# Substitutions in an antibody Fv against a DUF1844 domain-containing protein

The target, a DUF1844 domain-containing protein: MKDEKKPSETPETEKGEKPQGEKVREPVKVRELLLLTLANLEGKAWAYLGAITHVETGEMKKDLKEAKLAIDAYAALYELIKNEIGDEEKKHLELVLSNLRLNFVKEKE

The starting Fv: VH: QVQLVQSGAEVKKPGSSVKVSCKASGYKTKFFGFSWVRQAPGQGLEWIGGIITNDGATNYNAKFQGRVTITVDKSTTTAYMELSSLRSEDTAVYFCAREIPGQFGFRTIVWGQGTTVTVSS VL: DIQMTQSPSSLSASVGDRVTITCKASQSILFMLAWYQQKPGKAPKFLIYAFGMLESGVPDRFSGSGSGTDFTLTISSLQPEDFATYFCQQSLNGRLTFGQGTKLEIK

Predicted complex (target, then binder):
């Protein structure tokens, strides 16, 4: 049985320090930033559809003009990244968009 | 406050069916889904399936496909889960839970009290 | 089928300890992860998102982090009421899968 030893690398070395938060070793990819933005747009869309409360106020406020804007922005950003993600991720984001659109139509009625 | 009240405990024979109800009250929003989750004695949580009340769309765990039916009565805000061809390994506590959409997926923020289903010969 | 592998399966800790529970998805689930707390004989309780904090009512000693496949729940200073079993849950494509649970025992 052979022991394996790490001759030069220490378990935990000095890493990039945070200027005000935590520094990371690699910059965040734009794809990851866009995925987070899609999540935020989904949340605003549901909130303006009247499905959930708004995070920043904790209150219900329906506004279909704002909901439509969030949904349209979601669709546009999805088109930019759809070929940058896996098939299951793509299916999920498309399902979200379909559900948002369906519920937008129902709330207009 | 939203509350989910489930039907009472059931004792069933193998090969039979059970239908558990879950009545929601105190709703203030139009969107919701119901999820059904079971927990066998000493075991973890197992998702059975769910339904979105808006369009009645269902989604089932493949393990239960073919012997589970989830429905909702919008007029009474009551969800139902029917499991057929019962076996002893279906003995579990069956929970309903209210799903709401959100920024990071659906979450189940309100749970019913659970319905014990015992399948014994 | 997306599998959620949760670790450790159990752990014991003292009041005031920092506790970390991990959850790994078999494929990317974006940010679609939630954490639940369950006490014996009770229904599970929604706790926090993947890197939650938008949900009010959860003590700020709970925090979540991660995306893609690797997720972490942290309790920064364990309290007696935190004795429970914790589950992660993914919801990609509206299909739910739970981790197997982590039983947290308070010494």
């Amino acid at each position: 049985m052979k022991d394996e030893k790490k001759p030069s690398e220490t378990p935990e070395t000095e890493k990039g320090e945070k200027p005000q938060g935590e520094k990371v070793r690699e910059p965040v990819k734009v794809r990851e930033l866009l995925l987070l933005t899609l999540a935020n747009l989904e949340g605003k869309a549901w909130a303006y559809l009247g499905a959930i409360t708004h995070v920043e106020t904790g209150e219900m406020k329906k506004d279909l003009k704002e909901a439509k804007l969030a949904i349209d922005a979601y669709a546009a950003l999805y088109e930019l990244i759809k070929n940058e993600i896996g098939d299951e991720e793509k299916k999920h984001l498309e399902l979200v968009l379909s559900n948002l659109r369906l519920n937008f139509v129902k709330e207009k009625e | 406050q939203v509350q989910l009240v489930q039907s009472g405990a059931e004792v069933k024979k193998p090969g039979s069916s059970v239908k558990v109800s879950c009545k929601a009250s105190g709703y203030k929003t139009k969107f919701f889904g119901f999820s059904w989750v079971r927990q066998a004695p000493g075991q973890g949580l197992e998702w059975i399936g769910g339904i979105i009340t808006n369009d009645g769309a269902t989604n089932y765990n493949a393990k239960f496909q073919g012997r589970v039916t989830i429905t909702v009565d919008k007029s009474t805000t009551t969800a139902y889960m029917e499991l057929s061809s019962l076996r002893s390994e279906d003995t579990a506590v069956y929970f309903c839970a209210r799903e709401i959409p959100g920024q990071f997926g659906f979450r189940t923020i309100v749970w019913g009290q659970g319905t014990t289903v015992t399948v014994s010969s | 089928d997306i599998q959620m592998t949760q670790s450790p399966s159990s752990l014991s800790a003292s009041v005031g300890d920092r506790v970390t529970i991990t959850c790994k998805a078999s494929q990317s689930i974006l940010f679609m992860l939630a954490w639940y707390q369950q006490k014996p004989g009770k229904a599970p309780k929604f706790l926090i998102y993947a890197f939650g904090m938008l949900e009010s009512g959860v003590p700020d000693r709970f925090s979540g982090s991660g995306s893609g496949t690797d997720f972490t729940l942290t309790i920064s200073s364990l309290q007696p009421e935190d004795f429970a079993t914790y589950f992660c849950q993914q919801s990609l494509n509206g299909r739910l899968t739970f981790g197997q649970g982590t039983k947290l025992e308070i010494k």

The light chain begins on a helical patch of the target that combines hydrophobic Leu35, Leu36 and Leu93 with polar Glu88, Glu89, Lys91 and His92. The heavy chain meets target Trp46, loop residue Ala51, and a helical stretch around Asn103 and Lys106. Numbering is sequential along each chain, not Kabat or IMGT.

All structures and outcomes here come from computed predictions, not measurements. Each trial modifies the best design so far, called the working design.

## Trial 1: heavy Asn54 to Phe, light Ile29 to Val

Against the starting design, this variant loses on predicted affinity. Heavy Asn54, in CDR-H2, hydrogen-bonds to target Asn103 and Lys106, which a phenyl ring cannot do. Light Ile29, in CDR-L1, has no consistent contact. The variant cannot be placed reliably, so the cause stays open and neither substitution is kept.

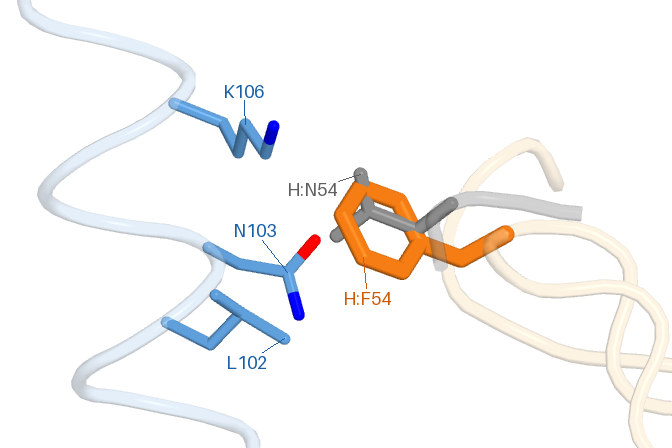
Heavy Asn54 (old side chain, gray) to Phe (new, orange), with target Leu102, Asn103 and Lys106 in blue. Here and below, any dashes link polar atoms that lie close in one sampled model; the description keeps to bonds found in a majority of the models.

## Trial 2: heavy Thr29 to Asp, Gly105 to Lys and Phe106 to Leu

In this variant, the modelled interaction is strengthened. In CDR-H1, heavy Thr29 rests against target Ala51; Asp instead lies against Ile52 and hydrogen-bonds to the backbone and side chain of Thr53. The Fv shifts, and heavy Lys30 and Phe31 form main-chain hydrogen bonds with target Ala51, while heavy Asn54 loses its hold on target Lys106.

Neither CDR-H3 substitution makes a lasting contact. Asp, a good hydrogen-bond acceptor, plausibly anchors the target loop, but its effect is not isolated. All three enter the working design.

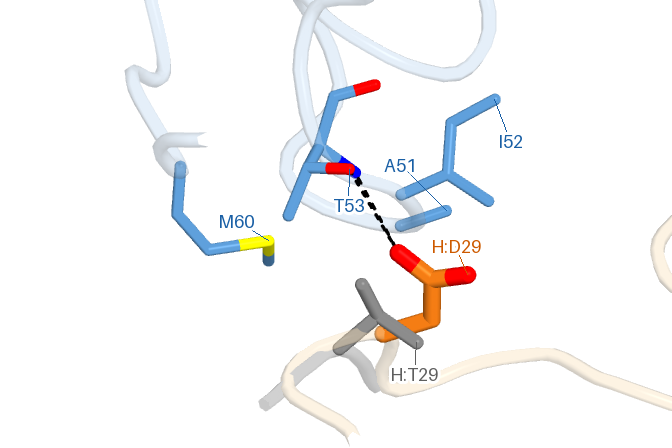
Heavy Thr29 to Asp near target Ala51, Ile52 and Thr53, with the old binder overlaid on the new pose.

## Trial 3: heavy Gln103 to Met, light Asn93 to Leu

With these substitutions, the Fv is predicted to bind far less tightly. Light Asn93, in CDR-L3, hydrogen-bonds to the target Glu88 side chain and the backbones of Glu88 and His92, using an amide that Leu lacks. Heavy Gln103, in CDR-H3, bonds to target Glu42 through its own backbone. No dependable pose shows what replaces these contacts, and the pair is dropped.

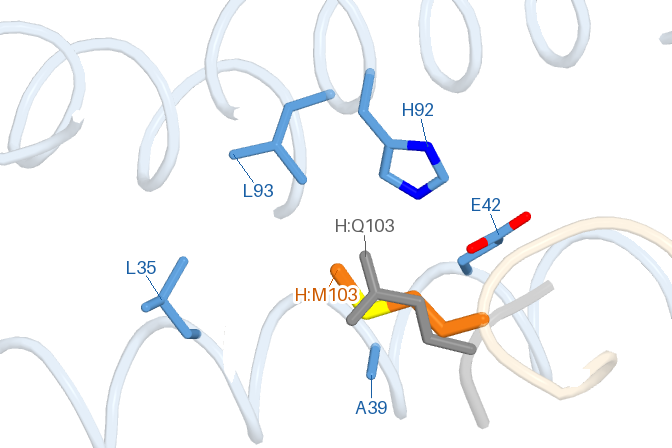
Heavy Gln103 to Met, with target Leu35, Ala39, Glu42 and Leu93.

## Trial 4: heavy Pro101 to Phe, light Leu30 to Arg and Leu92 to Thr

Introducing these three is expected to lower binding sharply. Heavy Pro101 sits against target Trp46 and Ile52, light Leu30 against target Leu35, Glu89 and Leu93, and light Leu92 against target Glu88 and His92. A charge between leucines or a bulky ring replacing proline could disrupt this packing, but the new geometry is uncertain. None is kept.

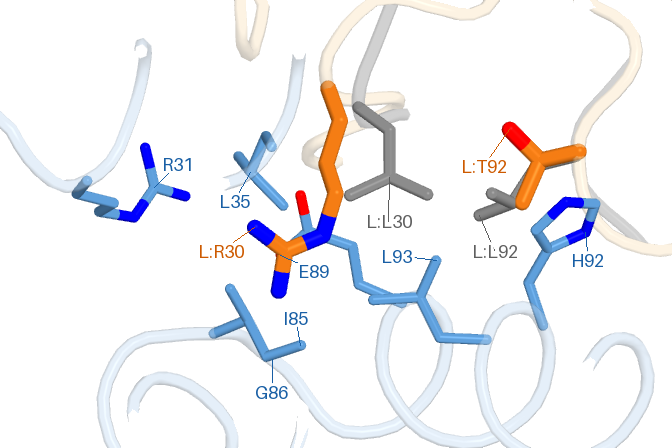
Light Leu30 to Arg and Leu92 to Thr, overlaid on the earlier pose near target Leu35, Glu89, His92 and Leu93.

## Trial 5: light Asn93 to Leu and Gly94 to Asn

Following these substitutions, the modelled complex is less stable. Light Leu93 still lies against target Lys91 and His92 and keeps its backbone hydrogen bond, but the side-chain bonds disappear. The new light Asn94 only grazes target His92, so an amide next door seems a poor replacement. Heavy Phe104 also leaves target Ala39 as the Fv moves. The working design stands.

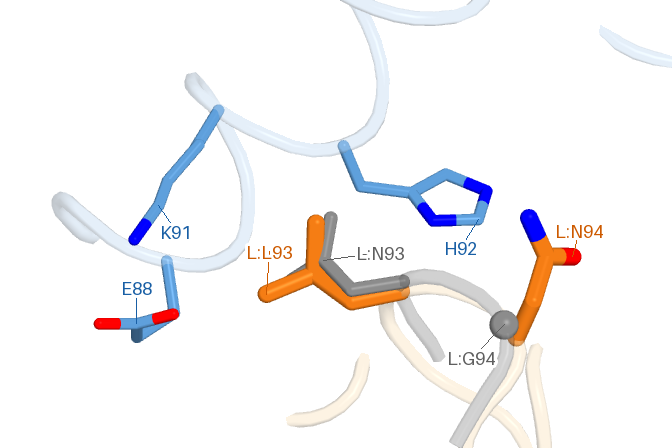
Light Asn93 to Leu and Gly94 to Asn, with target Glu88, Lys91 and His92.

## Trial 6: heavy Phe31 to Tyr, light Asn93 to Leu

This variant is predicted to perform worse than the working design. Heavy Tyr31 keeps target Trp46 and Ala51 while trading Asn103 for Ile52. Light Leu93 contacts only target His92. In the shifted pose, CDR-H3 gains contacts with target Leu36, Asn40 and Lys44 and loses one with Ala39. The gains apparently do not offset the losses, and both substitutions are discarded.

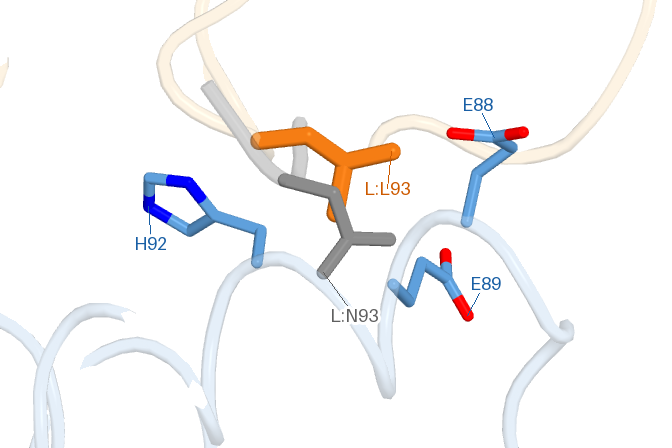
Light Asn93 to Leu near target Glu88, Glu89 and His92, with the old binder overlaid on the new pose.

## Trial 7: heavy Gln103 to Ser and Arg107 to Asn, light Asn93 to Leu

Against the working design, this variant loses heavily on predicted affinity. Heavy Arg107, in CDR-H3, hydrogen-bonds to the target Thr53 backbone and leans on Val55, which the shorter Asn may not reach. The light Asn93 amide is also gone, and heavy position 103 is shortened. Without a trustworthy pose, any explanation is tentative. Nothing carries forward.

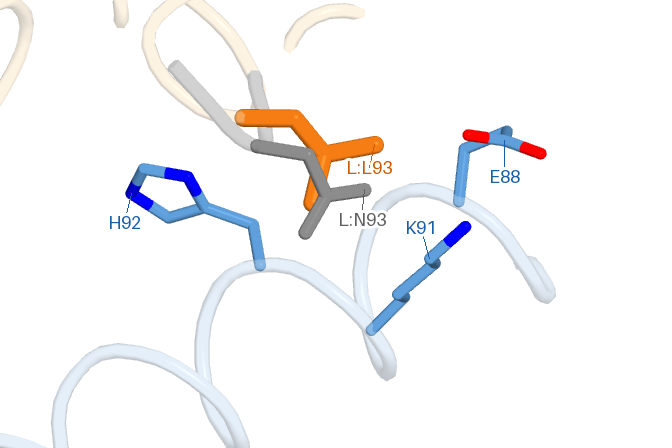
Light Asn93 to Leu, with target Glu88, Lys91 and His92.

## Trial 8: heavy Phe104 to Leu, light Asn93 to Leu

Here the computed interaction is greatly weakened. Heavy Phe104, in CDR-H3, covers target Ala39. Leu remains hydrophobic but is smaller and lacks a flat face, so poorer packing may compound the loss of the light-chain amide. The variant has no reliable placement to confirm this and is set aside.

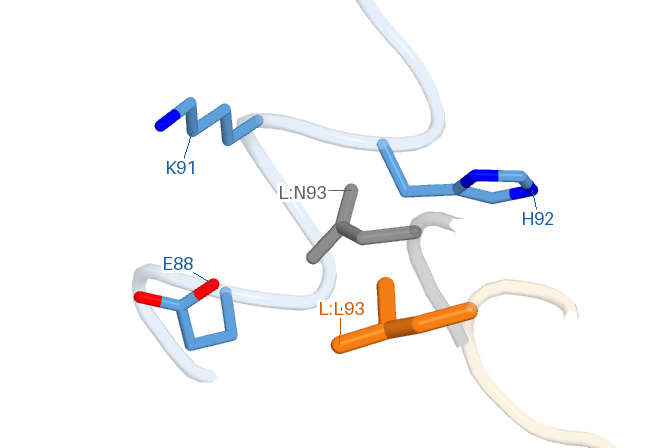
Light Asn93 to Leu beside target Glu88, Lys91 and His92.

## Trial 9: heavy Gln103 to Ser, light Asn93 to Leu

With this pair, the Fv is predicted to bind much less tightly. Heavy Ser103 loses the backbone hydrogen bond to target Glu42, only brushing it and Ala39. Light Leu93 retains packing without the amide's bonds, and in the altered pose light Leu30 loses its backbone bond to target Glu89. Polar anchoring seems to suffer on both chains, and the working design is unchanged.

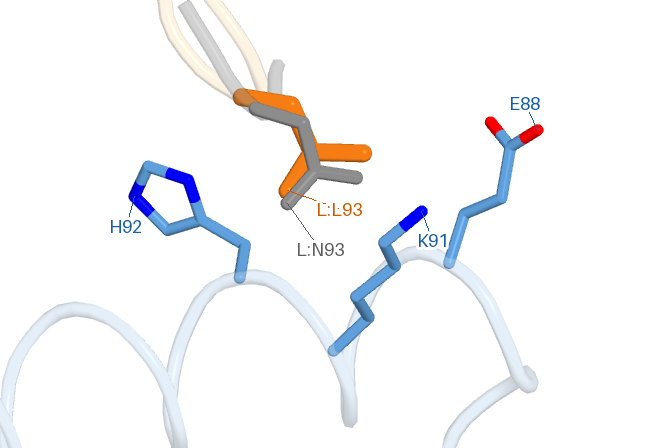
Target Glu88, Lys91 and His92 around the light Asn93 to Leu substitution.

## Trial 10: heavy Asp29 to Gln and Lys30 to Ser

After these substitutions, the modelled complex is far less stable. Heavy Gln29 gives up target Ile52 and Thr53 and merely skims Ala51, while heavy Ser30 loses target Ala51 and Met60. As the Fv shifts, heavy Lys28 loses target Thr53 and its salt bridge to Glu59, and heavy Phe31 loses its backbone bond to target Ala51. This suggests that the CDR-H1 contacts depend on one another. Asp and Lys stay.

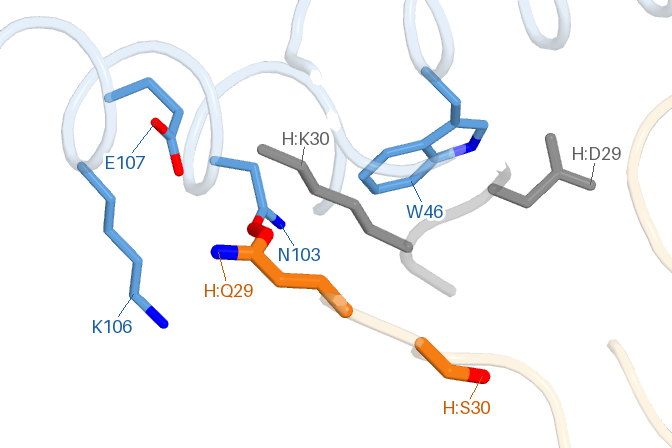
Heavy Asp29 to Gln and Lys30 to Ser near target Trp46, Asn103, Lys106 and Glu107, with the old binder overlaid on the new pose.

## Trial 11: heavy Asn54 to Tyr, light Phe31 to Leu

This variant is expected to perform far worse than the working design. Heavy Tyr54 settles against target Trp46 and Asn99, where Asn has only glancing contacts with Asn103 and Lys106. However, light Phe31 spans target Leu35 and Leu36, whereas Leu reaches only Leu36. The pose moves, costing heavy Phe104, light Met32 and light Leu92 some packing. These losses probably outweigh the new ring's contribution, and neither change is kept.

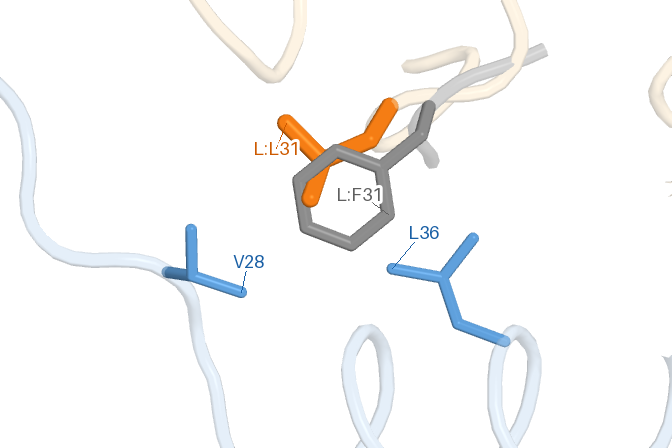
Light Phe31 to Leu near target Val28 and Leu36, with the old binder overlaid on the new pose.

## Trial 12: heavy Asn54 to Phe and Ile100 to Pro

Introducing this pair is predicted to raise binding. Heavy Phe54 turns a marginal contact into packing against target Asn103, and in the adjusted pose heavy Lys28 hydrogen-bonds to the target Gly58 backbone. Heavy Pro100 has no persistent contact, like the Ile it replaces, but might stiffen CDR-H3.

Unlike in trial 1, heavy Asn54 has no hydrogen bonds to the target left to sacrifice. That may explain the different result, although the accompanying substitution also differs. Both join the working design.

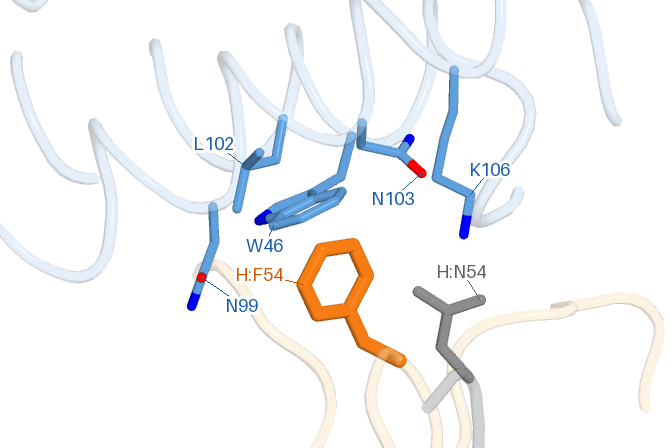
Heavy Asn54 to Phe, with target Trp46, Asn99, Asn103 and Lys106.

## Trial 13: light Ile29 to Val and Asn93 to Leu

Against the updated working design, this variant loses by a wide margin on predicted affinity. Light position 29 only grazes target Glu89 either way, and light Leu93 again offers packing without side-chain hydrogen bonds. The Fv shifts, heavy Arg107 loses target Ile52 and the Thr53 backbone, and light Phe31 loses target Leu36, so the damage seems to spread. The pair is dropped.

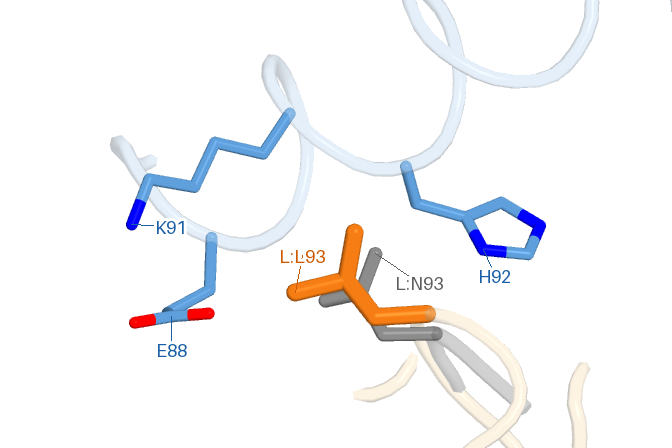
Light Asn93 to Leu, shown with target Glu88, Lys91 and His92.

## Trial 14: heavy Gln103 to Met, light Leu96 to Trp

In this variant, the computed interaction is strengthened. Heavy Gln103 by now has no stable contact. Met nestles against target Leu38, Ala39 and Leu93 and restores the backbone bond to Glu42; its flexible, nonpolar chain plausibly suits that hydrophobic surface. With the pose adjusted, heavy Arg107 trades packing against target Ile52 for a hydrogen bond to Thr53.

Light position 96 makes no sustained contact before or after, though Trp could act indirectly. Both carry forward. The same Met appears in trial 3, a reminder that a losing combination does not condemn each member.

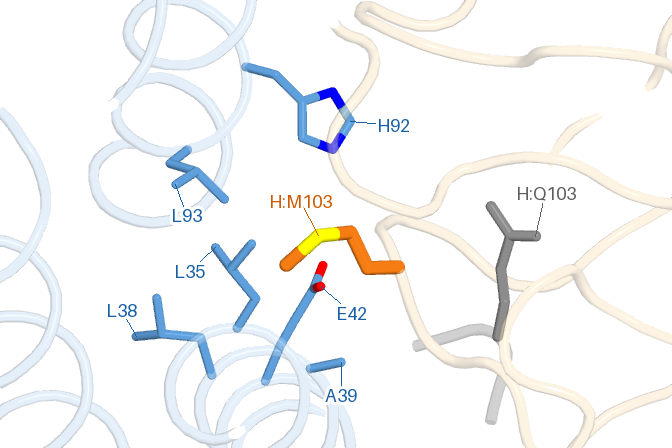
Heavy Gln103 to Met near target Leu38, Ala39, Glu42 and Leu93, with the old binder overlaid on the new pose.

## Trial 15: light Ile29 to Val, Asn93 to Leu and Gly94 to Asn

With these three, the Fv is expected to bind far less tightly. Light Val29 and Asn94 make only faint contacts, and light Leu93 forfeits the amide's bonds to target Glu88 and His92. Packing rearranges too: heavy Leu106 moves from target Val55 to Ala39, light Phe51 gains target Leu35, and light Phe31 loses target Leu36. The new packing apparently cannot compensate, and the working design stands.

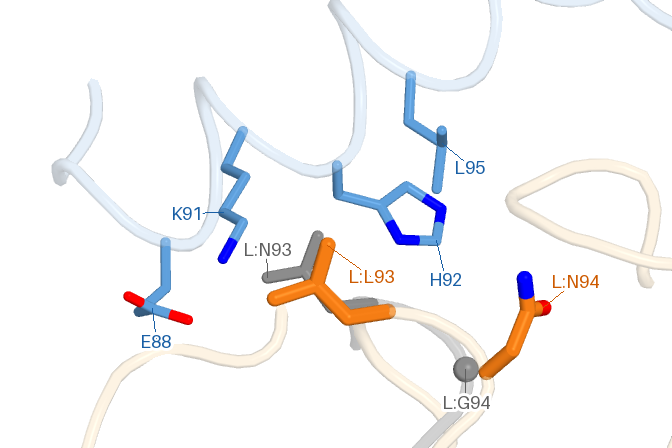
Light Asn93 to Leu and Gly94 to Asn, with target Glu88, Lys91, His92 and Leu95.

## Trial 16: heavy Phe31 to Tyr, light Asn93 to Leu

Introducing this pair into the current working design is predicted to lower binding. Besides the missing light Asn93 side-chain bonds, heavy Tyr31 and Pro101 lose target Trp46, heavy Phe54 loses target Asn103, and light Phe31 loses target Leu36. New packing of heavy Arg107 against target Ile52 and light Phe51 against target Glu32 seems insufficient. Neither substitution is kept.

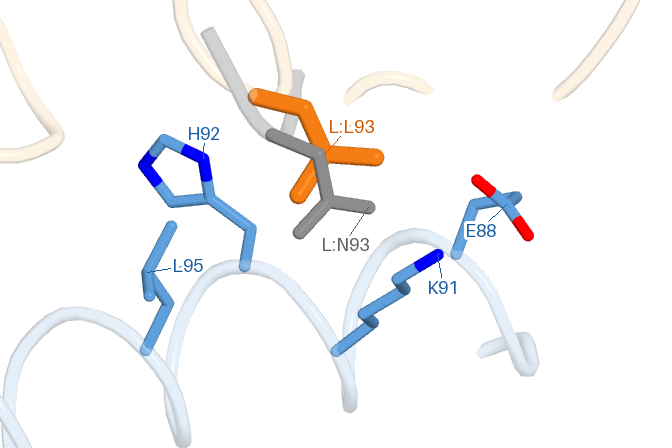
Light Asn93 to Leu, with target Glu88, Lys91, His92 and Leu95.

## Trial 17: heavy Phe31 to Tyr, light Gly94 to Asn

Following these substitutions, the modelled complex is about equally stable. Despite a shift in pose, heavy Tyr31 keeps target Trp46 and the backbone bond to Ala51, though not the Ala51 packing. Light Asn94 brushes target Leu95 where Gly brushes His92. The working design stays as it is. Since these two are tolerated together, light Asn93 to Leu is the likelier cause of the losses in trials 5, 6 and 16.

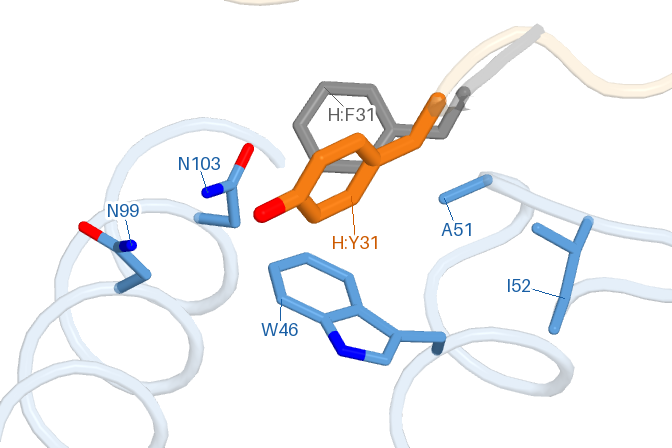
Heavy Phe31 to Tyr, with target Trp46, Ala51, Ile52 and Asn103.

## The final design

The best design overall comes from trial 14: VH: QVQLVQSGAEVKKPGSSVKVSCKASGYKDKFFGFSWVRQAPGQGLEWIGGIITFDGATNYNAKFQGRVTITVDKSTTTAYMELSSLRSEDTAVYFCAREPPGMFKLRTIVWGQGTTVTVSS VL: DIQMTQSPSSLSASVGDRVTITCKASQSILFMLAWYQQKPGKAPKFLIYAFGMLESGVPDRFSGSGSGTDFTLTISSLQPEDFATYFCQQSLNGRWTFGQGTKLEIK

Its heavy chain carries Thr29 to Asp, Asn54 to Phe, Ile100 to Pro, Gln103 to Met, Gly105 to Lys and Phe106 to Leu, and its light chain carries Leu96 to Trp. It is predicted to bind far better than the start, with moderate confidence in the modelled interface.

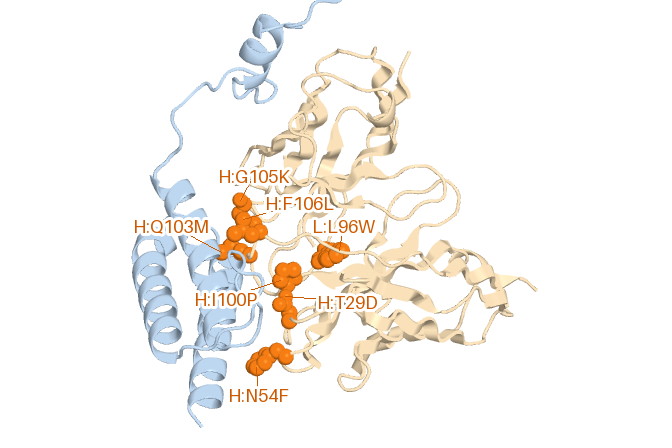
The final complex, with the target pale blue, the binder pale orange and side chains that differ from the start as orange spheres.

## What this target wants from a binder

Along the target loop from Ala51 to Met60, the predictions favor a hydrogen-bonded CDR-H1: a short acceptor at heavy Asp29, a positive charge at heavy Lys28 opposite target Glu59, and backbone pairing through heavy Lys30 and Phe31. From CDR-H3, the long donor heavy Arg107 also reaches target Thr53.

On the helices, they favor nonpolar side chains. Heavy Pro101 and an aromatic at heavy position 31 meet target Trp46, heavy Met103 covers target Leu38, Ala39 and Leu93, and heavy Phe104 bridges target Gly43 and the loop. Heavy Phe54 rests against target Asn103, while light Leu30 and Phe31 cover the target's leucine patch. At target Glu88 and His92, the preference is for the small polar amide of light Asn93.

The clearest thing to avoid is Leu at light position 93: it is never tried alone, but every variant containing it is predicted to bind worse. With less certainty, since these changes also come in combinations, the predictions disfavor replacing heavy Asp29 and Lys30, shortening heavy position 103 to Ser, reducing heavy Phe104 or light Phe31 to Leu, and placing a charge at light position 30.